Researcher: One glutamate, set in a helix of our target, takes two hydrogen bonds from the starting nanobody. The target is 5-carboxymethyl-2-hydroxymuconate Delta-isomerase from Photobacterium.

Target sequence: MPHCIVEYAKDLETQIDLNELMTTTHFSIFSSGIFEEEDIKTRLVPYDIYRTGTTEKPFVHVTLRILPGRSEQQKDMLSEVLLHHIAAMFNSDIAISVEIEDINQQSYRKYVV

Starting nanobody: QVQLVETGGGLVQAGGSLRLSCAASGNSIRIYLMGWYRQAPGKQRELVAAISIGGSTNYADSVQGRFTISRDNAKNAVYLQMNSLTPEDTAVYFCNALGVSRRGPPSLENYWGQGTQVTVSS

Structure prediction before any mutation:
């Protein structure tokens, strides 16, 4: 159901434990109370080559894809919690962003063996 | 390190109300996502209500409209007002705090209270 994709600047691997980033992100989604934990799929994707506007500032960008039907208040809570908890992991100047996206329910398919 | 202590549980007749309190010590709750969970015998622990740092709330469908979560950062406490109680609300209720520590390497902090029993009789 929820697919959480954390895109990040690969150079952050020397600053922070990536398992902590993944765990913080995953449990922030779960503890918002909107989803069952077993439905949350969280993954990290490193980028070797990137640009952040006019700088080379590292980035973290979270896309949380969810089935439609969640309220604007629920989406606001998810993005607030994710941003707050992820930002708290860093001391340095880093570009962090979060977006919540609805999945097209009619075309979504899932198989569990 | 955060210690959470729940109070306010007890026996109540169906249709009645209770107010649970969660007192926190050791750190300010202002940096934590706070929640109430419950566990009935033989069932998995389930979320009842959550309240974010910014005050946004979410409720399980089974309690929507009957329960209200609130936080008071000045008193370092979180509350659960439970109205129109039914026997299906009988469970141990747990307070939870989730946040990130920056006192050392950043890490996820996930704290639980010991729980308080709520019993709703018919």

Modeller: That is target E80, numbering each chain sequentially. Every structure and binding effect here, however believable, is computed rather than measured. The binder's CDR2 loop sits around target M77, E80 and H84, while CDR3 reaches across target H85 and A88 to the helix bearing E20 and F27. Each design builds on the best so far, the parent.

Researcher: What do the binder mutations L33F, N58L and L108I do?

Modeller: Computed binding goes down sharply. In the parent, L33 in CDR1 rests on target S31 and V81, N58 hydrogen-bonds to target S32, G33 and Q74, and L108 covers target T23, T24 and F27. The variant has no reliable pose to show which change matters.

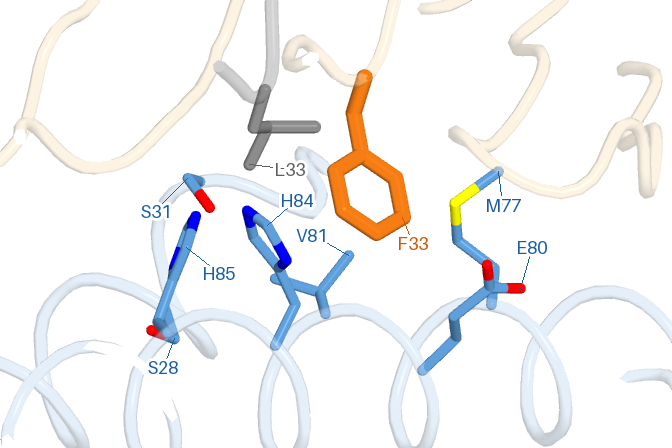
L33F near target S31 and V81, with the old side chain gray, the new one orange and target residues blue. Throughout, dashed lines are the polar contacts of just the one model drawn; the text counts only contacts that most of the models share.

Researcher: And G99D with R102H, in CDR3?

Modeller: That design is much less likely to bind, by the model. G99 only grazes target H85, but R102 hydrogen-bonds to target A88, F90 and N91. Histidine may lack that reach, though the new contacts are uncertain.

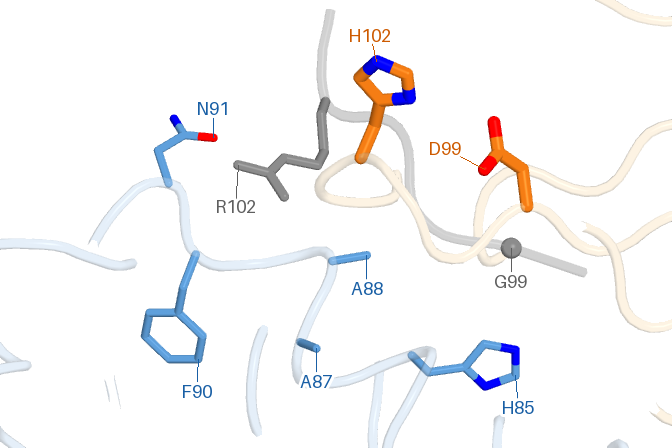
R102H and G99D with target H85, A88, F90 and N91.

Researcher: How about N58D, L98Y and S107A?

Modeller: Computed binding falls steeply. The mutations alter N58's hydrogen-bonding amide, L98 against target H85, and S107 against target E20. Without a dependable pose, the cause stays open.

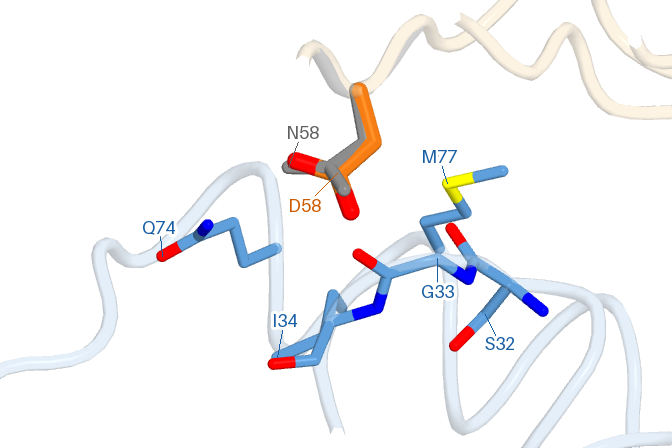
N58D, overlaid on the parent's pose, near target S32, G33 and Q74.

Researcher: S56V, L98F and P106T?

Modeller: The model makes this one less likely to bind. The original residues meet target M77, H85 and M89 respectively. Their replacements cannot be placed with confidence, so contacts offer no explanation.

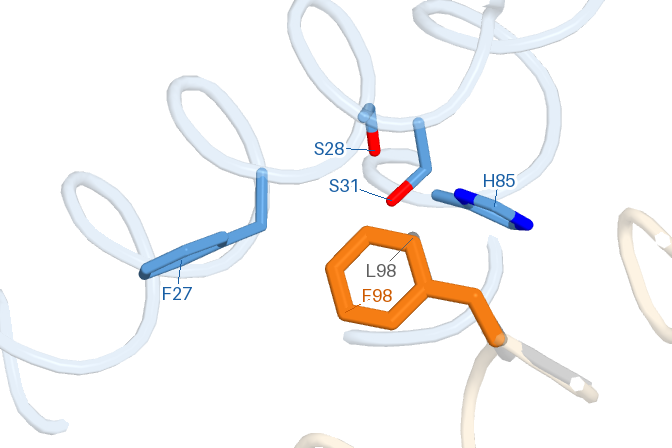
L98F, overlaid on the parent's pose, near target F27, S31 and H85.

Researcher: What about I31T, S56I and L98R?

Modeller: Computed binding goes up greatly, and this becomes the parent. The pose shifts. Where S56 met only target M77, I56 spans D76, M77 and E80, plausibly burying more surface. R98 lies against target S31 and G33, giving up leucine's contact and backbone bond with H85. Binder position 31 stays marginal, while binder L33 moves onto target M77 and V100 gains target F27. No single mutation can take the credit.

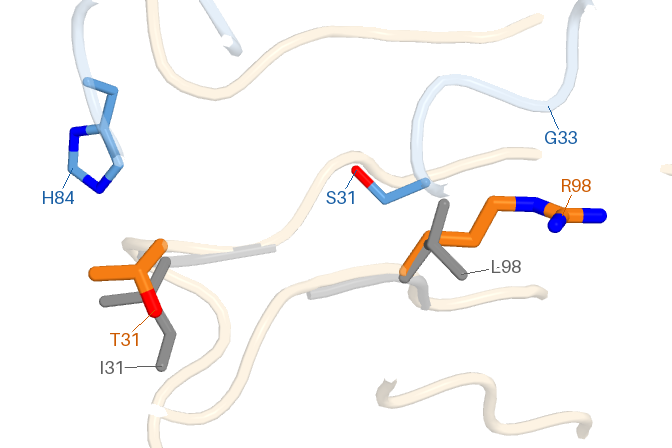
L98R and I31T with target S31, G33 and H84, the old binder overlaid on the new pose.

Researcher: What does N58I do alone?

Modeller: It makes the design more likely to bind, by the model, and is kept. In the shifted pose, N58 has lost its hydrogen bonds and merely brushes the target. Isoleucine settles against target Q73, Q74 and M77, suggesting that this spot now suits a nonpolar group lying along methionine and the glutamines' carbon chains.

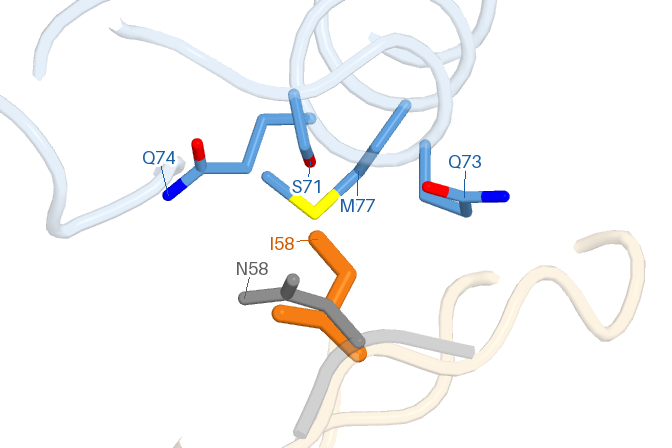
N58I with target S71, Q73, Q74 and M77.

Researcher: G54L with P106Y?

Modeller: There is a large drop in computed binding. L54 keeps glycine's backbone bond to target E80 and adds packing there. Y106 keeps target E20 and T24 but trades T23 for M89. These contacts don't explain the loss, although replacing glycine and proline may alter the loops' preferred shapes.

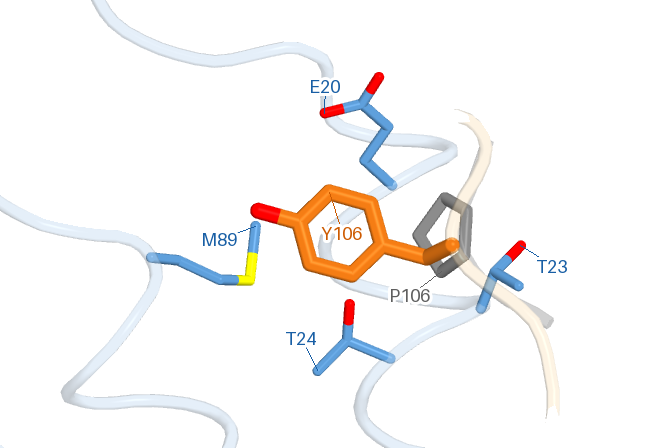
P106Y with target E20, T23, T24 and M89.

Researcher: How do S52Y, I56R and G99T fare?

Modeller: Binding becomes far less likely, by the model, with no trustworthy pose. S52 hydrogen-bonds to target E80, I56 lies against it too, and G99 skims target S31 and H85. Every replacement is larger, so crowding is one possibility.

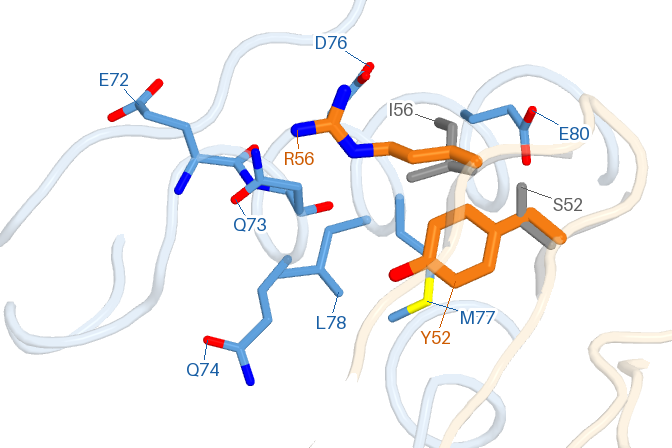
I56R and S52Y, overlaid on the parent's pose, near target D76, M77 and E80.

Researcher: And L33R, G54D and V100S?

Modeller: Computed binding plunges, and the pose is unresolved. In the parent, L33 touches target S32 and M77, and V100 touches target F27, S28 and H85. Polar replacements may sacrifice that packing, and aspartate at 54 could repel target E80.

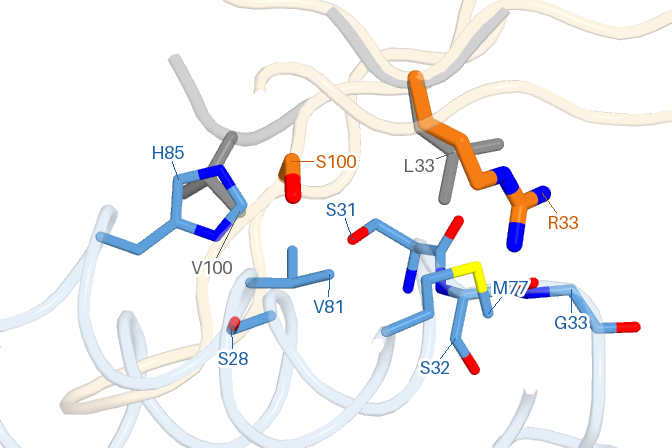
L33R and V100S, overlaid on the parent's pose, near target S28, S32, M77 and H85.

Researcher: What happens with T31I, I56L and I58T?

Modeller: Computed binding goes down. Binder position 31 loosens its contact with target H84, while L56 and T58 keep the same partners around target M77. Isoleucine may fit those two spots better, but the contacts don't settle it.

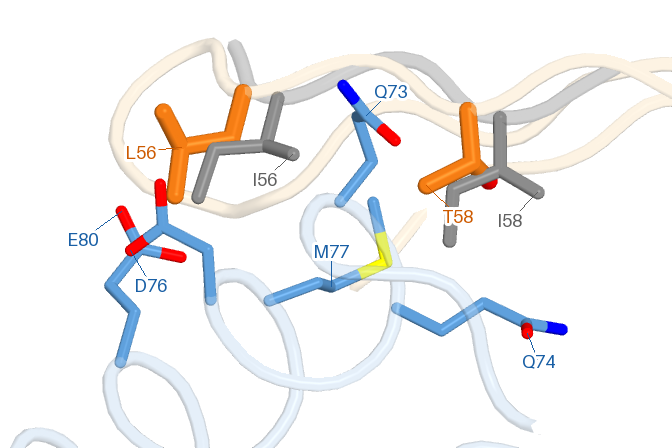
I56L and I58T with target Q73, Q74, D76, M77 and E80.

Researcher: I53Y, V100Y and R102V?

Modeller: By the model, this design is much less likely to bind. Y53 extends from target H84 to E80 and V81, and Y100 swaps target S28 for T24. But V102 loses arginine's contact with target A88, and P106 comes off target T23 and T24. The tyrosines apparently cannot offset a disturbed CDR3.

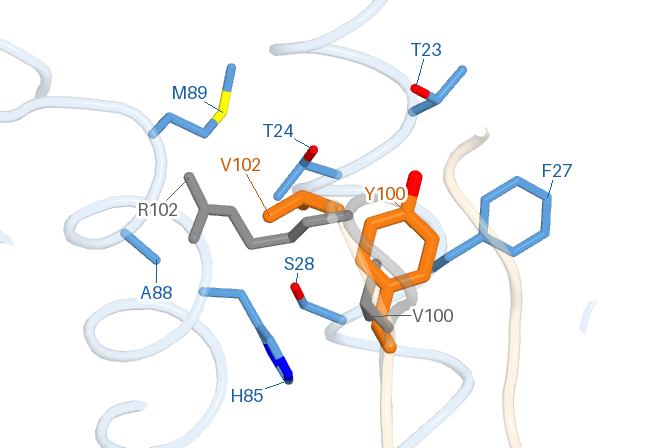
V100Y and R102V with target T24, F27, H85 and A88.

Researcher: What of S52P, R102L and P106R?

Modeller: A steep fall in computed binding follows, with no credible pose. Proline removes the hydroxyl that S52 can offer target E80. R102's contact with target A88 and P106's with target E20, T23 and T24 are also at stake.

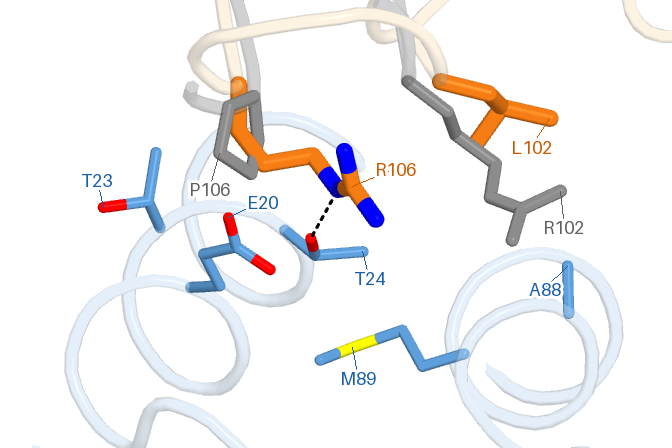
P106R and R102L with target E20, T23, T24 and A88.

Researcher: And S52D, P106L and L108I?

Modeller: The model finds binding far less likely. Aspartate would put a negative charge by target E80, where serine makes a hydrogen bond. The others could disturb P106 on its helix and L108 on target F27, F30 and S31. That is inference, since the variant's placement is uncertain.

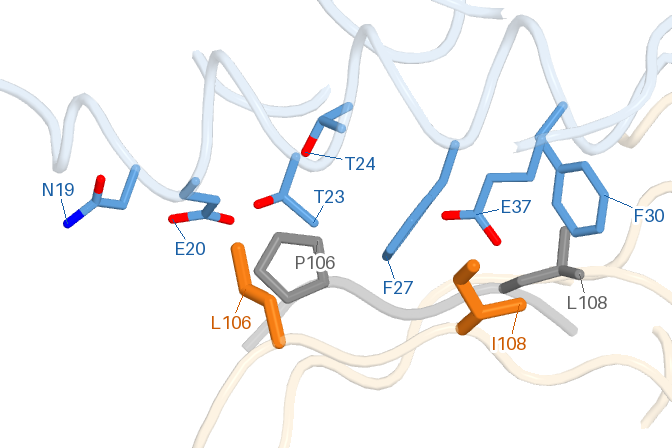
P106L and L108I with target E20, T23, T24, F27 and F30.

Researcher: How does R98F with V100I compare?

Modeller: Computed binding declines. F98 keeps target S31 and exchanges G33 for F30, while I100 retains valine's partners. P106 loses target T24 and L108 loses target S31, so the loop may sit less snugly.

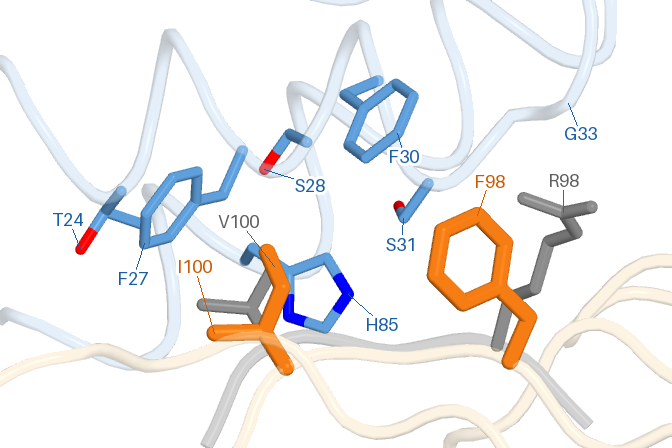
V100I and R98F with target F27, F30, S31, G33 and H85.

Researcher: I53E and S107Y?

Modeller: Computed binding rises, and both mutations enter the parent. I53 simply leaned on target H84. E53 keeps that contact, hydrogen-bonds to the histidine, a natural partner for a carboxylate, and adds a backbone bond to target E80. V100 gains a backbone bond to target H85, though CDR3 sheds some packing. Y107, like serine, hardly reaches target F27, so E53 is the likelier contributor, but no design isolates it.

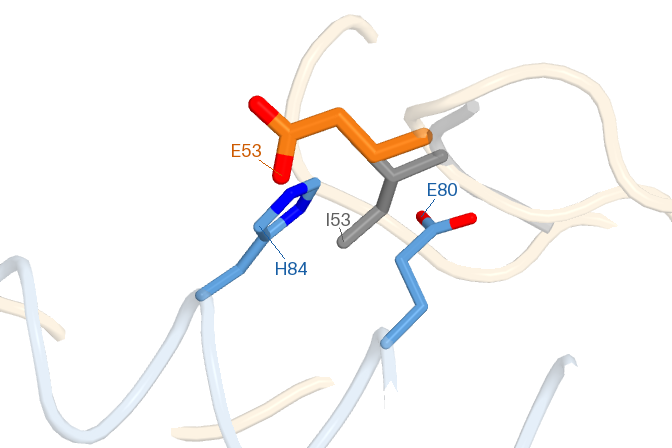
I53E with target E80 and H84.

Researcher: What does S52W do by itself?

Modeller: It leaves the design much less likely to bind, by the model. Tryptophan reaches target V81 and H84 but forfeits serine's bond to E80, and binder E53 loses its hold on both E80 and H84. The bulky ring seems to displace the polar network.

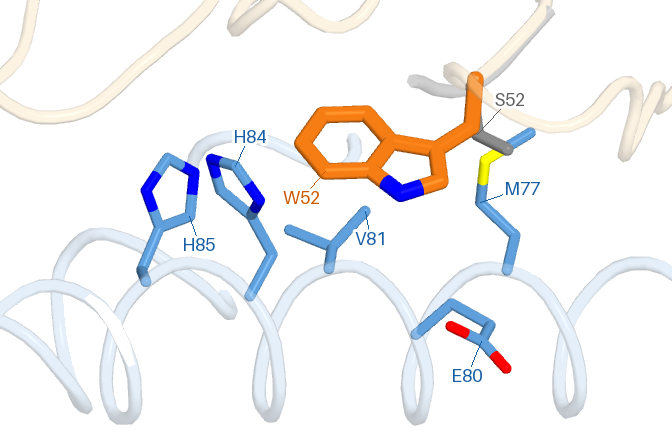
S52W with target E80, V81 and H84.

Researcher: And L33I with E53Y?

Modeller: Computed binding is lower. Binder position 33 moves from target S32 and M77 to S31 and V81. Y53 lies against target E80, V81 and H84 and hydrogen-bonds to H85, but glutamate's bonds disappear. So do V100's bond to target H85 and R102's contact with target A88, which may outweigh the gains.

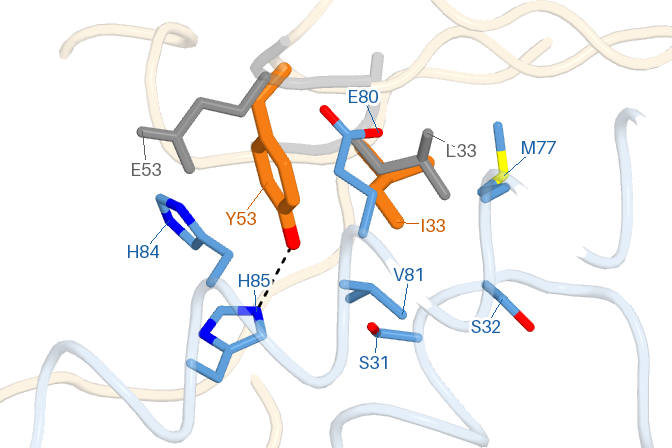
E53Y and L33I with target S31, M77, E80, V81, H84 and H85.

Researcher: What about E53A, G54Y and G104N?

Modeller: That combination is less likely to bind, by the model. Alanine gives up the bonds to target E80 and H84. Y54 keeps its backbone bond and adds packing on target E80, while N104 bonds to target D17 and presses on E20, which glycine only skimmed. Those additions seem not to compensate.

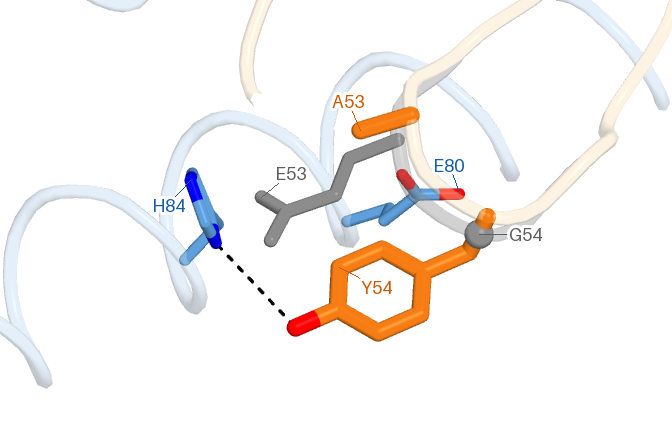
G54Y and E53A with target E80 and H84.

Researcher: Which design comes out best overall?

Modeller: The one carrying I31T, I53E, S56I, N58I, L98R and S107Y. By the model it is far more likely to bind than the start, and its interface is predicted confidently.

Its sequence: QVQLVETGGGLVQAGGSLRLSCAASGNSIRTYLMGWYRQAPGKQRELVAAISEGGITIYADSVQGRFTISRDNAKNAVYLQMNSLTPEDTAVYFCNARGVSRRGPPYLENYWGQGTQVTVSS

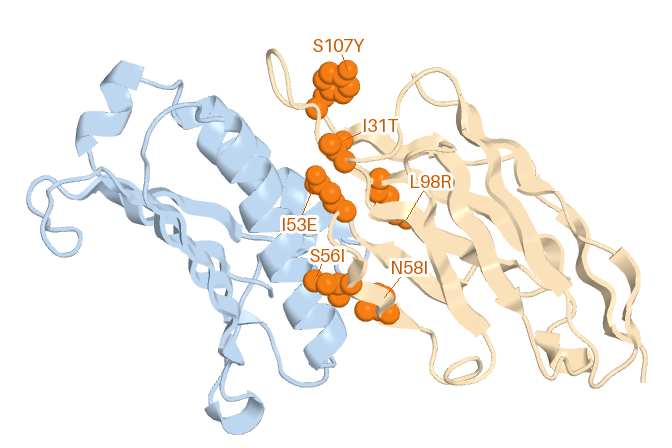
The whole final complex, target pale blue and binder pale orange, with side chains that differ from the start as orange spheres.

Researcher: So what does this target want from a binder?

Modeller: The predictions favor hydrogen bonds to target E80 and H84, flanked by nonpolar packing. In CDR2, that means a small hydroxyl at 52, glutamate at 53 and glycine at 54, with isoleucines at 56 and 58 joining CDR1's L33 around target M77. In CDR3, they favor R98 on target S31, compact V100 on target F27 and H85, R102 on target A88, P106 on target E20 and T23, and L108 on target F27 and F30.

They disfavor bulk at 52, giving up E53's hydrogen bonds, and adding aromatic rings merely for extra contact. Only positions 52 and 58 are tested by single mutations, so the other preferences are more tentative.